# Designing a minibinder for a tail assembly chaperone

The target is a tail assembly chaperone from Thermoactinomycetaceae, or possibly one domain of it.

Target sequence: MIIGPILRPYFFFKMGGFNMLKITLRLNGETKTYTQDFISGYLFRKALLISDKREKFLKKVMDSETGATLEEQEELLDELYHFITEVFGNQFTVEEYERGTDARRVVDQSWEIVYRIISQVTGPLQELNVGNPTQKKKPHRKKS

Starting binder: DEEEEALLLAAMFMESELERLADAGYSNLSKFDPDDPDVTIEPLEPVEKDGFTLTFYKVKKGDRTFYPFKVTRTPAQ

Predicted complex (target, then binder):
């Protein structure tokens, strides 16, 4: 029923061209913009690892009687936010990220960055496999 | 605050995941028996995200508390 995590990130992030990653923090009445235009293998690998943790967390939320615990959610969010600080070269701390980002957007923005990193790397690989698209044997569903 | 926690959990889902859950009629509330005298179920204020509505419930079973939910498409107005 639910398509696996590889296909979900692929559908979420409009595949097209490379786009610079960008966030804006608002701290103490000042606004500062941070950018990243180089996705290292290190960042790609960590993005994959944290996306896997997200999938396991959501599966636990969906498949278990108890759902997720608040402690498990807080631990995942802390790991996510530390990853965001690494993506932008450690130019701000987790505390600055949380304080400087709208509360209704901080979680969404963070996951969008993770999946943009993954899709920007895997998108070209998917396009290079167009001649052999069936080699991956991806699950199919109607166009979405 | 429970409604703030529901908002944070709702933000963990992406739009295409919410679409699939809504289309499937997803709910894990059914894992709790409302006729069980050891169970109480209280709906929380719904959370709207990306055209979908997530309704979380505060469920007490014994001395444990759980937050199951369901996902539906938000009606167009």

Every structure and outcome here is a computer prediction, and none has been measured in a lab.

## The loops and helix 1

Q: What does Y26P/K49A do to the starting binder, our first incumbent?

A: The predicted effect is strongly negative. In the incumbent, loop residue Y26 rests against target M62 and hydrogen-bonds to its backbone, while K49, on strand 2, forms a salt bridge with target D108. Proline lacks tyrosine's hydroxyl and alanine has no charge, so either loss could matter. The candidate has no reliable docking position.

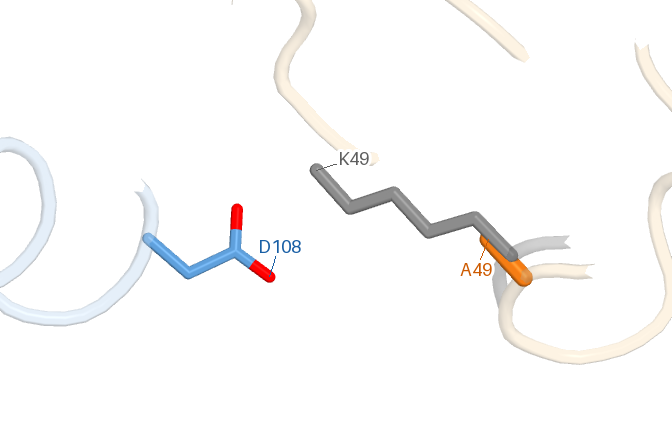
K49A near target D108, overlaid on the incumbent's pose, with the old side chain gray, the new one orange and the target blue. In every panel, a dashed line is a polar contact in that particular model; some don't hold up in repeat predictions, and the text doesn't count them.

Q: How does M14T/Y26A fare?

A: It is predicted to diminish binding. The binder's M14, in the loop after helix 1, nestles among target F12, R54, W111 and Y115. Threonine is shorter and more polar, and alanine gives up the ring that meets target M62. Lost packing is a plausible cause, though the new contacts are uncertain.

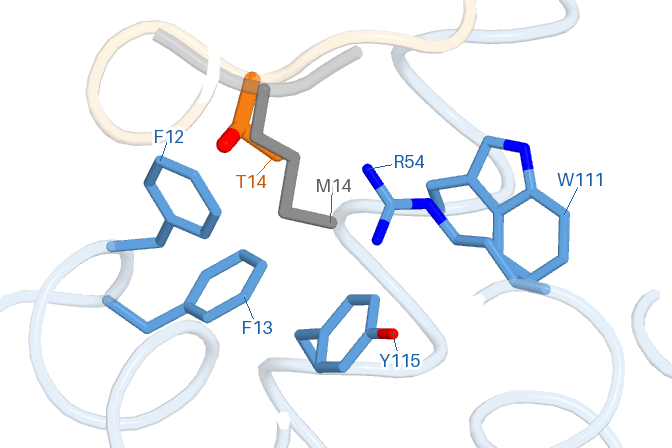
M14T overlaid on the incumbent's pose, among target F12, R54, W111 and Y115.

Q: What about L9D/L21F?

A: This pair is predicted to diminish binding sharply, and no dependable complex emerges. L9, on binder helix 1, lies against target F57 and Q73, and L21, on helix 2, meets target M62. Burying aspartate's charge beside an aromatic ring is probably costly, and phenylalanine may crowd its site.

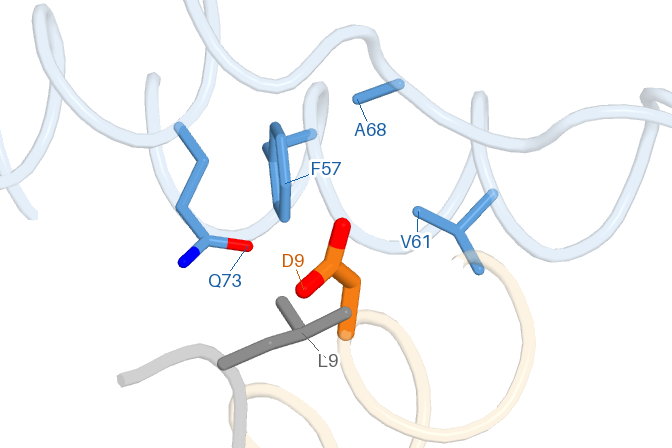
L9D with target F57, V61, A68 and Q73.

Q: What happens with L9Y/M14R?

A: The predicted effect is again strongly negative. Tyrosine brings a larger ring to where leucine meets target F57, and arginine puts a positive charge where methionine touches target R54. Crowding and repulsion are reasonable guesses, but the candidate's placement is too uncertain to check them.

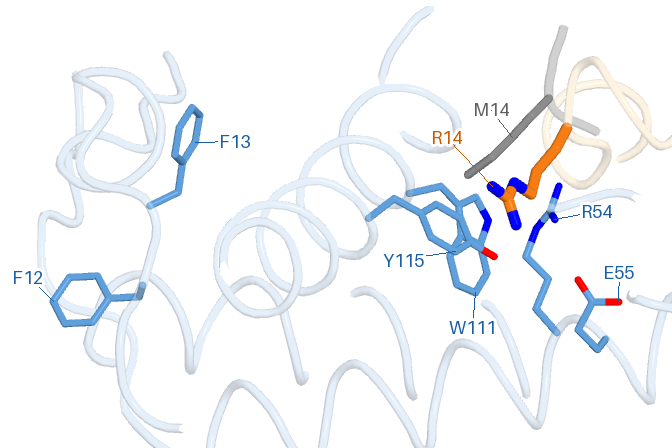
M14R with target F12, R54, E55, W111 and Y115.

Q: How does M14H/E15Q compare?

A: The predicted effect is about neutral, so the incumbent stays. The binder shifts, and H14 keeps the contact with target R54 but loses those with F12, W111 and Y115. Position 15, on helix 2, has no steady partner before or after. Methionine's broad reach across the target's aromatic rings therefore seems dispensable here.

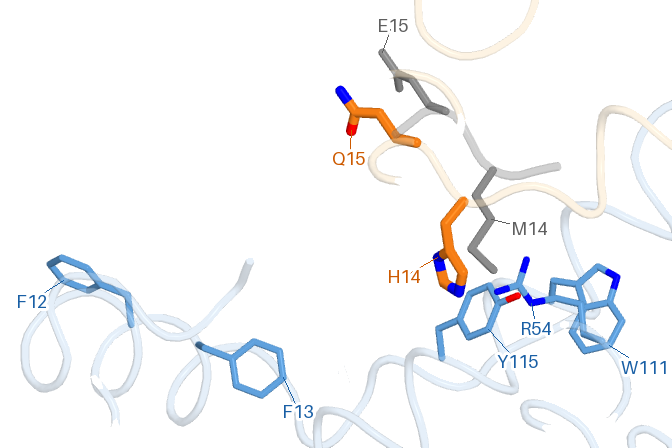
M14H/E15Q with target F12, R54, W111 and Y115.

Q: Where does Y26I/F66H land?

A: Its predicted effect is negative, and the binder's position becomes unclear. Isoleucine's side chain cannot replace the hydrogen bond from Y26 to target M62. F66, on strand 4, only grazes target E65. All three candidates that replace Y26 fall behind, which suggests the tyrosine is useful, although each carries a second mutation.

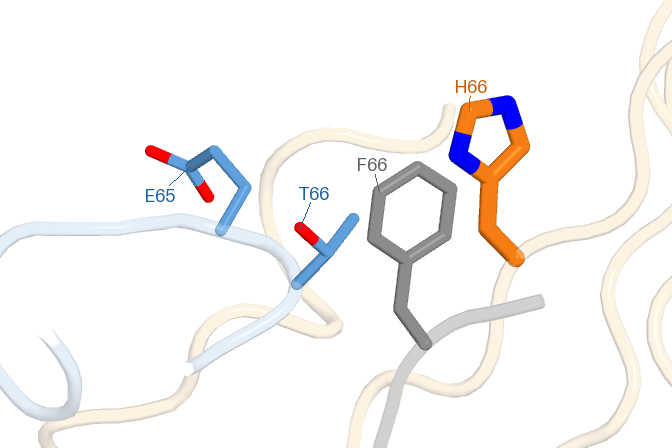
F66H beside target E65 and T66.

## Helix 2

Q: What does E17R/L21A do?

A: It is predicted to diminish binding greatly. The binder's E17 forms a salt bridge with target R54, and arginine would turn that attraction into repulsion. Alanine also removes most of the side chain that touches target M62. Either could explain why no convincing complex forms in the prediction.

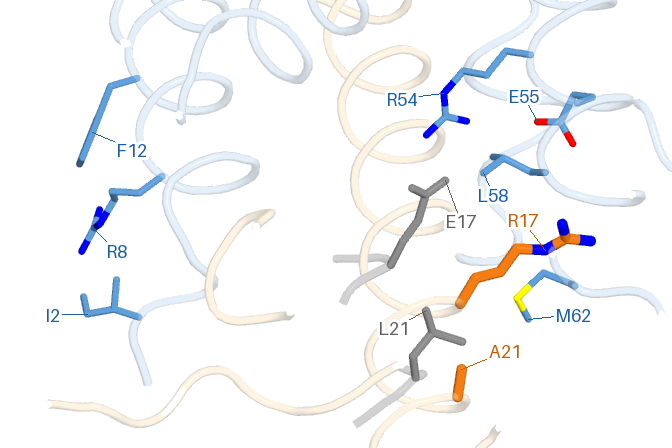
E17R/L21A with target R54, E55, L58 and M62.

Q: And S16F/E17F?

A: Here too the predicted effect is strongly negative, with no trustworthy placement. S16 only brushes target R8, so the clearer loss is the charge that pairs E17 with target R54. Two bulky, oily rings may also suit these polar positions poorly.

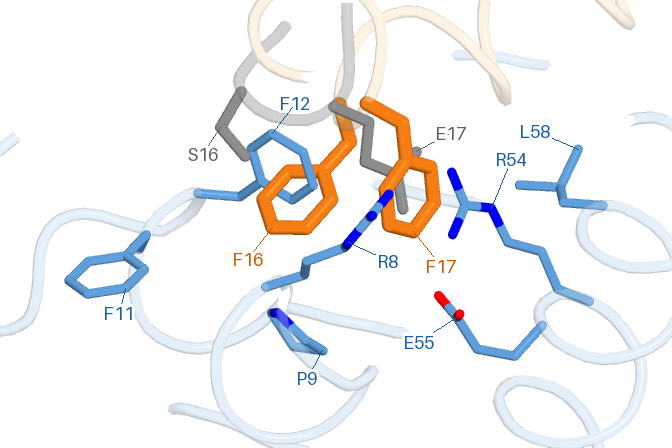
S16F/E17F overlaid on the incumbent's pose, near target R8, F11, F12 and R54.

## Along the target's stretch from R54 to E65

Q: What is the effect of M12L/F66N?

A: The pair is predicted to diminish binding. From helix 1, M12 reaches target F57, L76, L77 and W111, and its backbone hydrogen-bonds to target R54. Leucine is also hydrophobic, but its branched shape may fit this pocket less well than flexible methionine. With F66 losing its ring too, and the docking unresolved, the cause stays open.

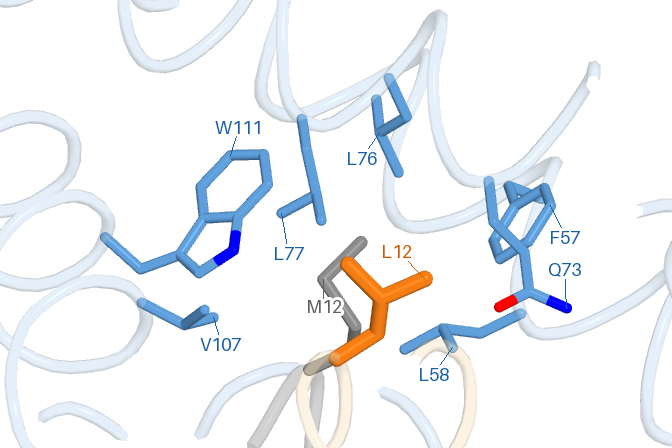
M12L among target F57, L58, L76, L77 and W111.

Q: How about E15K/K31L?

A: The predicted effect is negative. Loop residue K31 leans on target S64 and hydrogen-bonds to its backbone, a bond that leucine's side chain cannot make. E15 has no stable contact, though reversing its charge could act at a distance. The candidate cannot be placed well enough to separate these ideas.

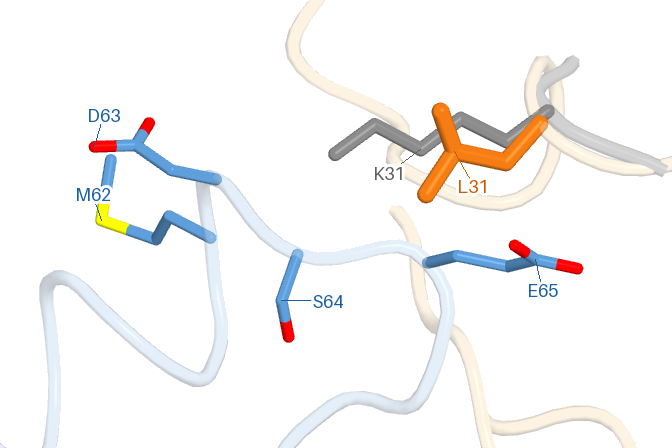
K31L overlaid on the incumbent's pose, beside target M62, D63, S64 and E65.

## The N-terminal end and the two helices

Q: What does E4L/L8I do?

A: It is predicted to boost binding greatly, and this candidate becomes the incumbent. On helix 1, L8 only skims target Q73 and V107, whereas I8 settles against Q73 and L77. The binder shifts, and M12 gains a contact with target L58. Loop position 4 has no steady partner either way. Isoleucine's shape may suit this surface better, but the change at position 4 could also contribute.

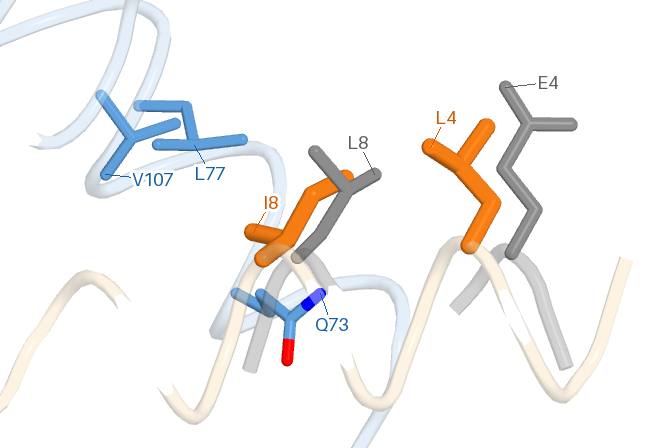
E4L/L8I with target Q73, L77 and V107.

Q: With those mutations in place, how does E2D/M14L fare?

A: The predicted effect is strongly negative. In the new incumbent, M14 touches target R54 and Y115, while E2, in the opening loop, makes no lasting contact. Both mutations are chemically mild, yet the candidate has no reliable docking position. The contacts do not explain this result.

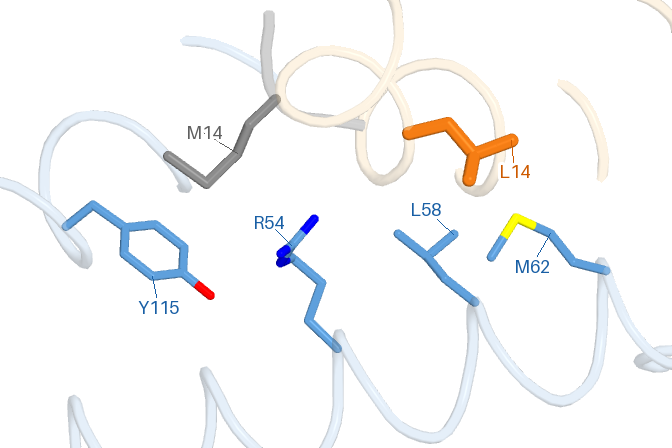
M14L overlaid on the incumbent's pose, with target R54, L58, M62 and Y115.

Q: What comes of A11L/E17A?

A: This candidate is predicted to diminish binding substantially, and its placement is uncertain. The small A11, on helix 1, sits against target V107, where leucine may lack room. Alanine at position 17 cannot keep the salt bridge to target R54.

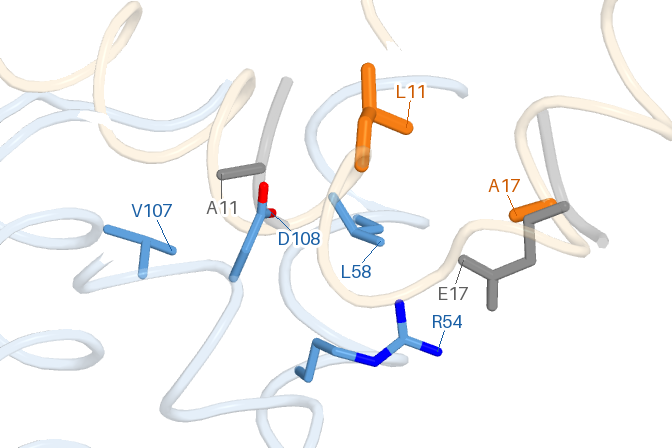
A11L/E17A overlaid on the incumbent's pose, with target R54, L58, V107 and D108.

Q: And E17R/L21V?

A: The predicted effect is strongly negative once more, without a credible complex. Valine keeps more hydrophobic bulk for target M62 than the earlier alanine does, yet the outcome is similar. The shared charge reversal opposite target R54 is the natural suspect, although both candidates also shorten L21.

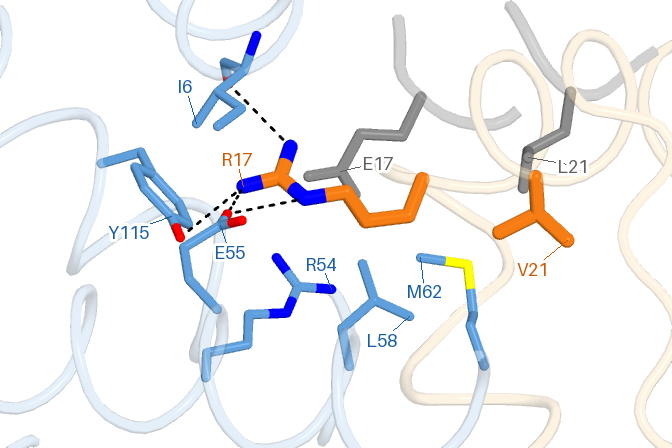
E17R/L21V with target R54, E55, L58 and M62.

Q: How does A6P/M14L compare?

A: The predicted effect is strongly positive, making this the new incumbent. L14 keeps methionine's contacts with target R54 and Y115 and adds target P5. Position 6, on helix 1, has no steady contact as alanine or proline. As the binder shifts, L4 meets target L70 and Q73, and F32 meets target S64. In exchange, binder E5, I8 and L9 lose their packing against target L70, L77 and V61, respectively.

The same M14L fares badly alongside E2D, so its context evidently matters. Proline restricts the backbone and is often tolerated near the start of a helix, so it may help reposition the N-terminal end. Neither mutation is tried alone.

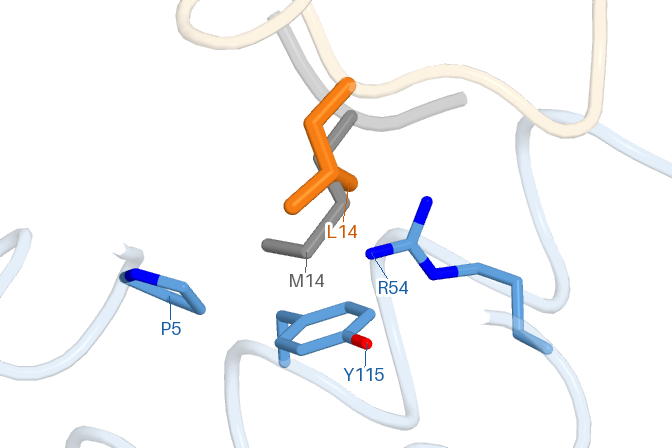
M14L with target P5, R54 and Y115.

Q: Building on that incumbent, what does L4D/S16E do?

A: It is predicted to diminish binding markedly. D4 loses leucine's contacts with target L70 and Q73. The binder moves, and although E16 gains a contact with target F11, binder F69 parts from target V61. The new contact apparently fails to make up for the lost hydrophobic packing.

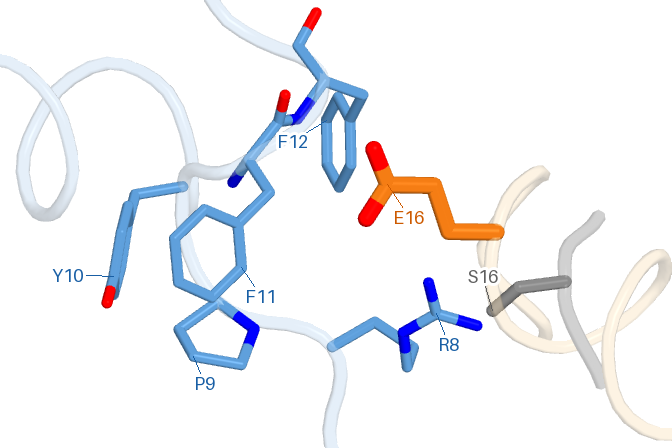
S16E with target R8, P9, Y10, F11 and F12.

Q: What about L14E/Y67F?

A: The predicted effect is strongly negative. E14 keeps target Y115 and picks up P9, but loses P5 and R54, forming no salt bridge with that arginine despite its opposite charge. Loop position 67 only grazes target V61 with either ring, and I8 regains target L77. The likelier problem is a charged side chain at the largely nonpolar site around position 14.

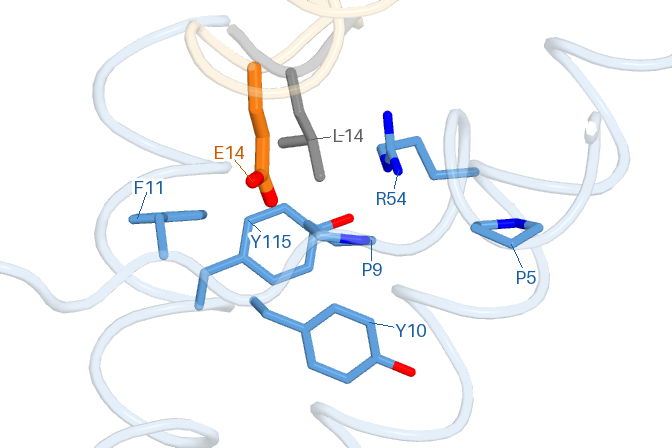
L14E with target P5, P9, R54 and Y115.

Q: What happens with I8R/R20A?

A: These mutations are predicted to diminish binding sharply. R8 trades isoleucine's packing against target Q73 for a salt bridge with target E74. On helix 2, position 20 loses a faint contact with target I3. The binder shifts, and F66 comes away from target T66. An added salt bridge seems a poor exchange when the surrounding fit changes.

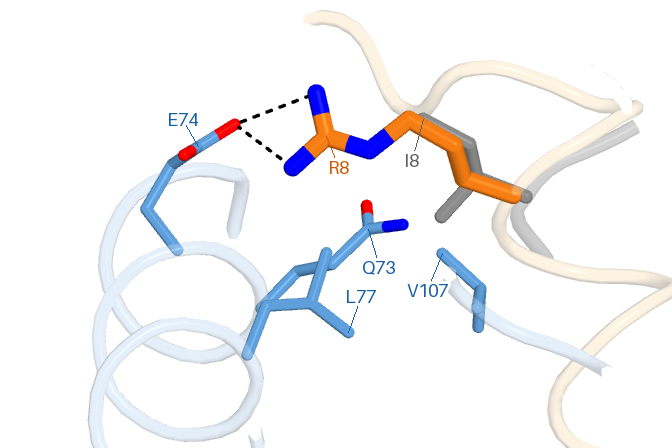
I8R with target Q73, E74, L77 and V107.

## The whole interface

The best design carries E4L/A6P/L8I/M14L. Together, these mutations are predicted to boost binding greatly over the start, and the interface is modelled with confidence.

Final binder: DEELEPLILAAMFLESELERLADAGYSNLSKFDPDDPDVTIEPLEPVEKDGFTLTFYKVKKGDRTFYPFKVTRTPAQ

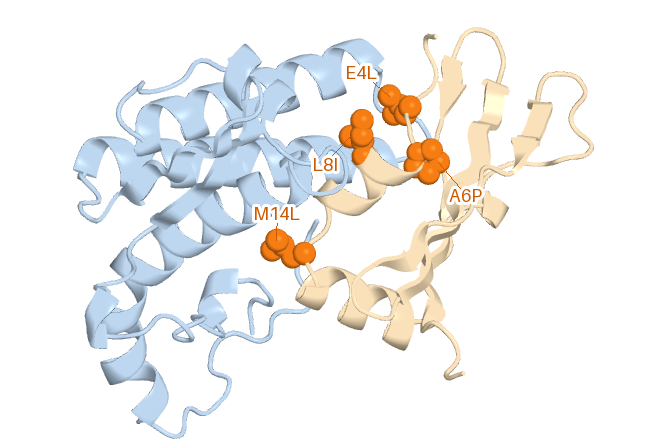
The final complex, with the target pale blue, the binder pale orange and the side chains that differ from the start as orange spheres.

The predictions favor a hydrophobic face on and around helix 1. Binder L4 and I8 cover target Q73, with L4 also reaching L70. L9 meets target F57, the small A11 meets target V107, and binder F13 meets target L58. M12 sits among target F57, L58, L76, L77 and W111. Leucine at position 14 lies against target P5, R54 and Y115, and is favored in the company of proline at position 6.

Around that face, the favored design keeps an acidic E17 opposite target R54 and a basic K49 opposite target D108. The target's stretch from V61 to G67 is covered by the binder's aromatic Y26, F32, F66 and F69, along with K31, while polar N28 and R64 hydrogen-bond to its backbone.

Because the mutations come in pairs, warnings about single positions are inferences. Still, the predictions argue against charged residues at binder positions 8, 9 and 14, aspartate in place of L4, extra bulk at 11, replacing M12, L21 or Y26, and giving up the negative charge at 17.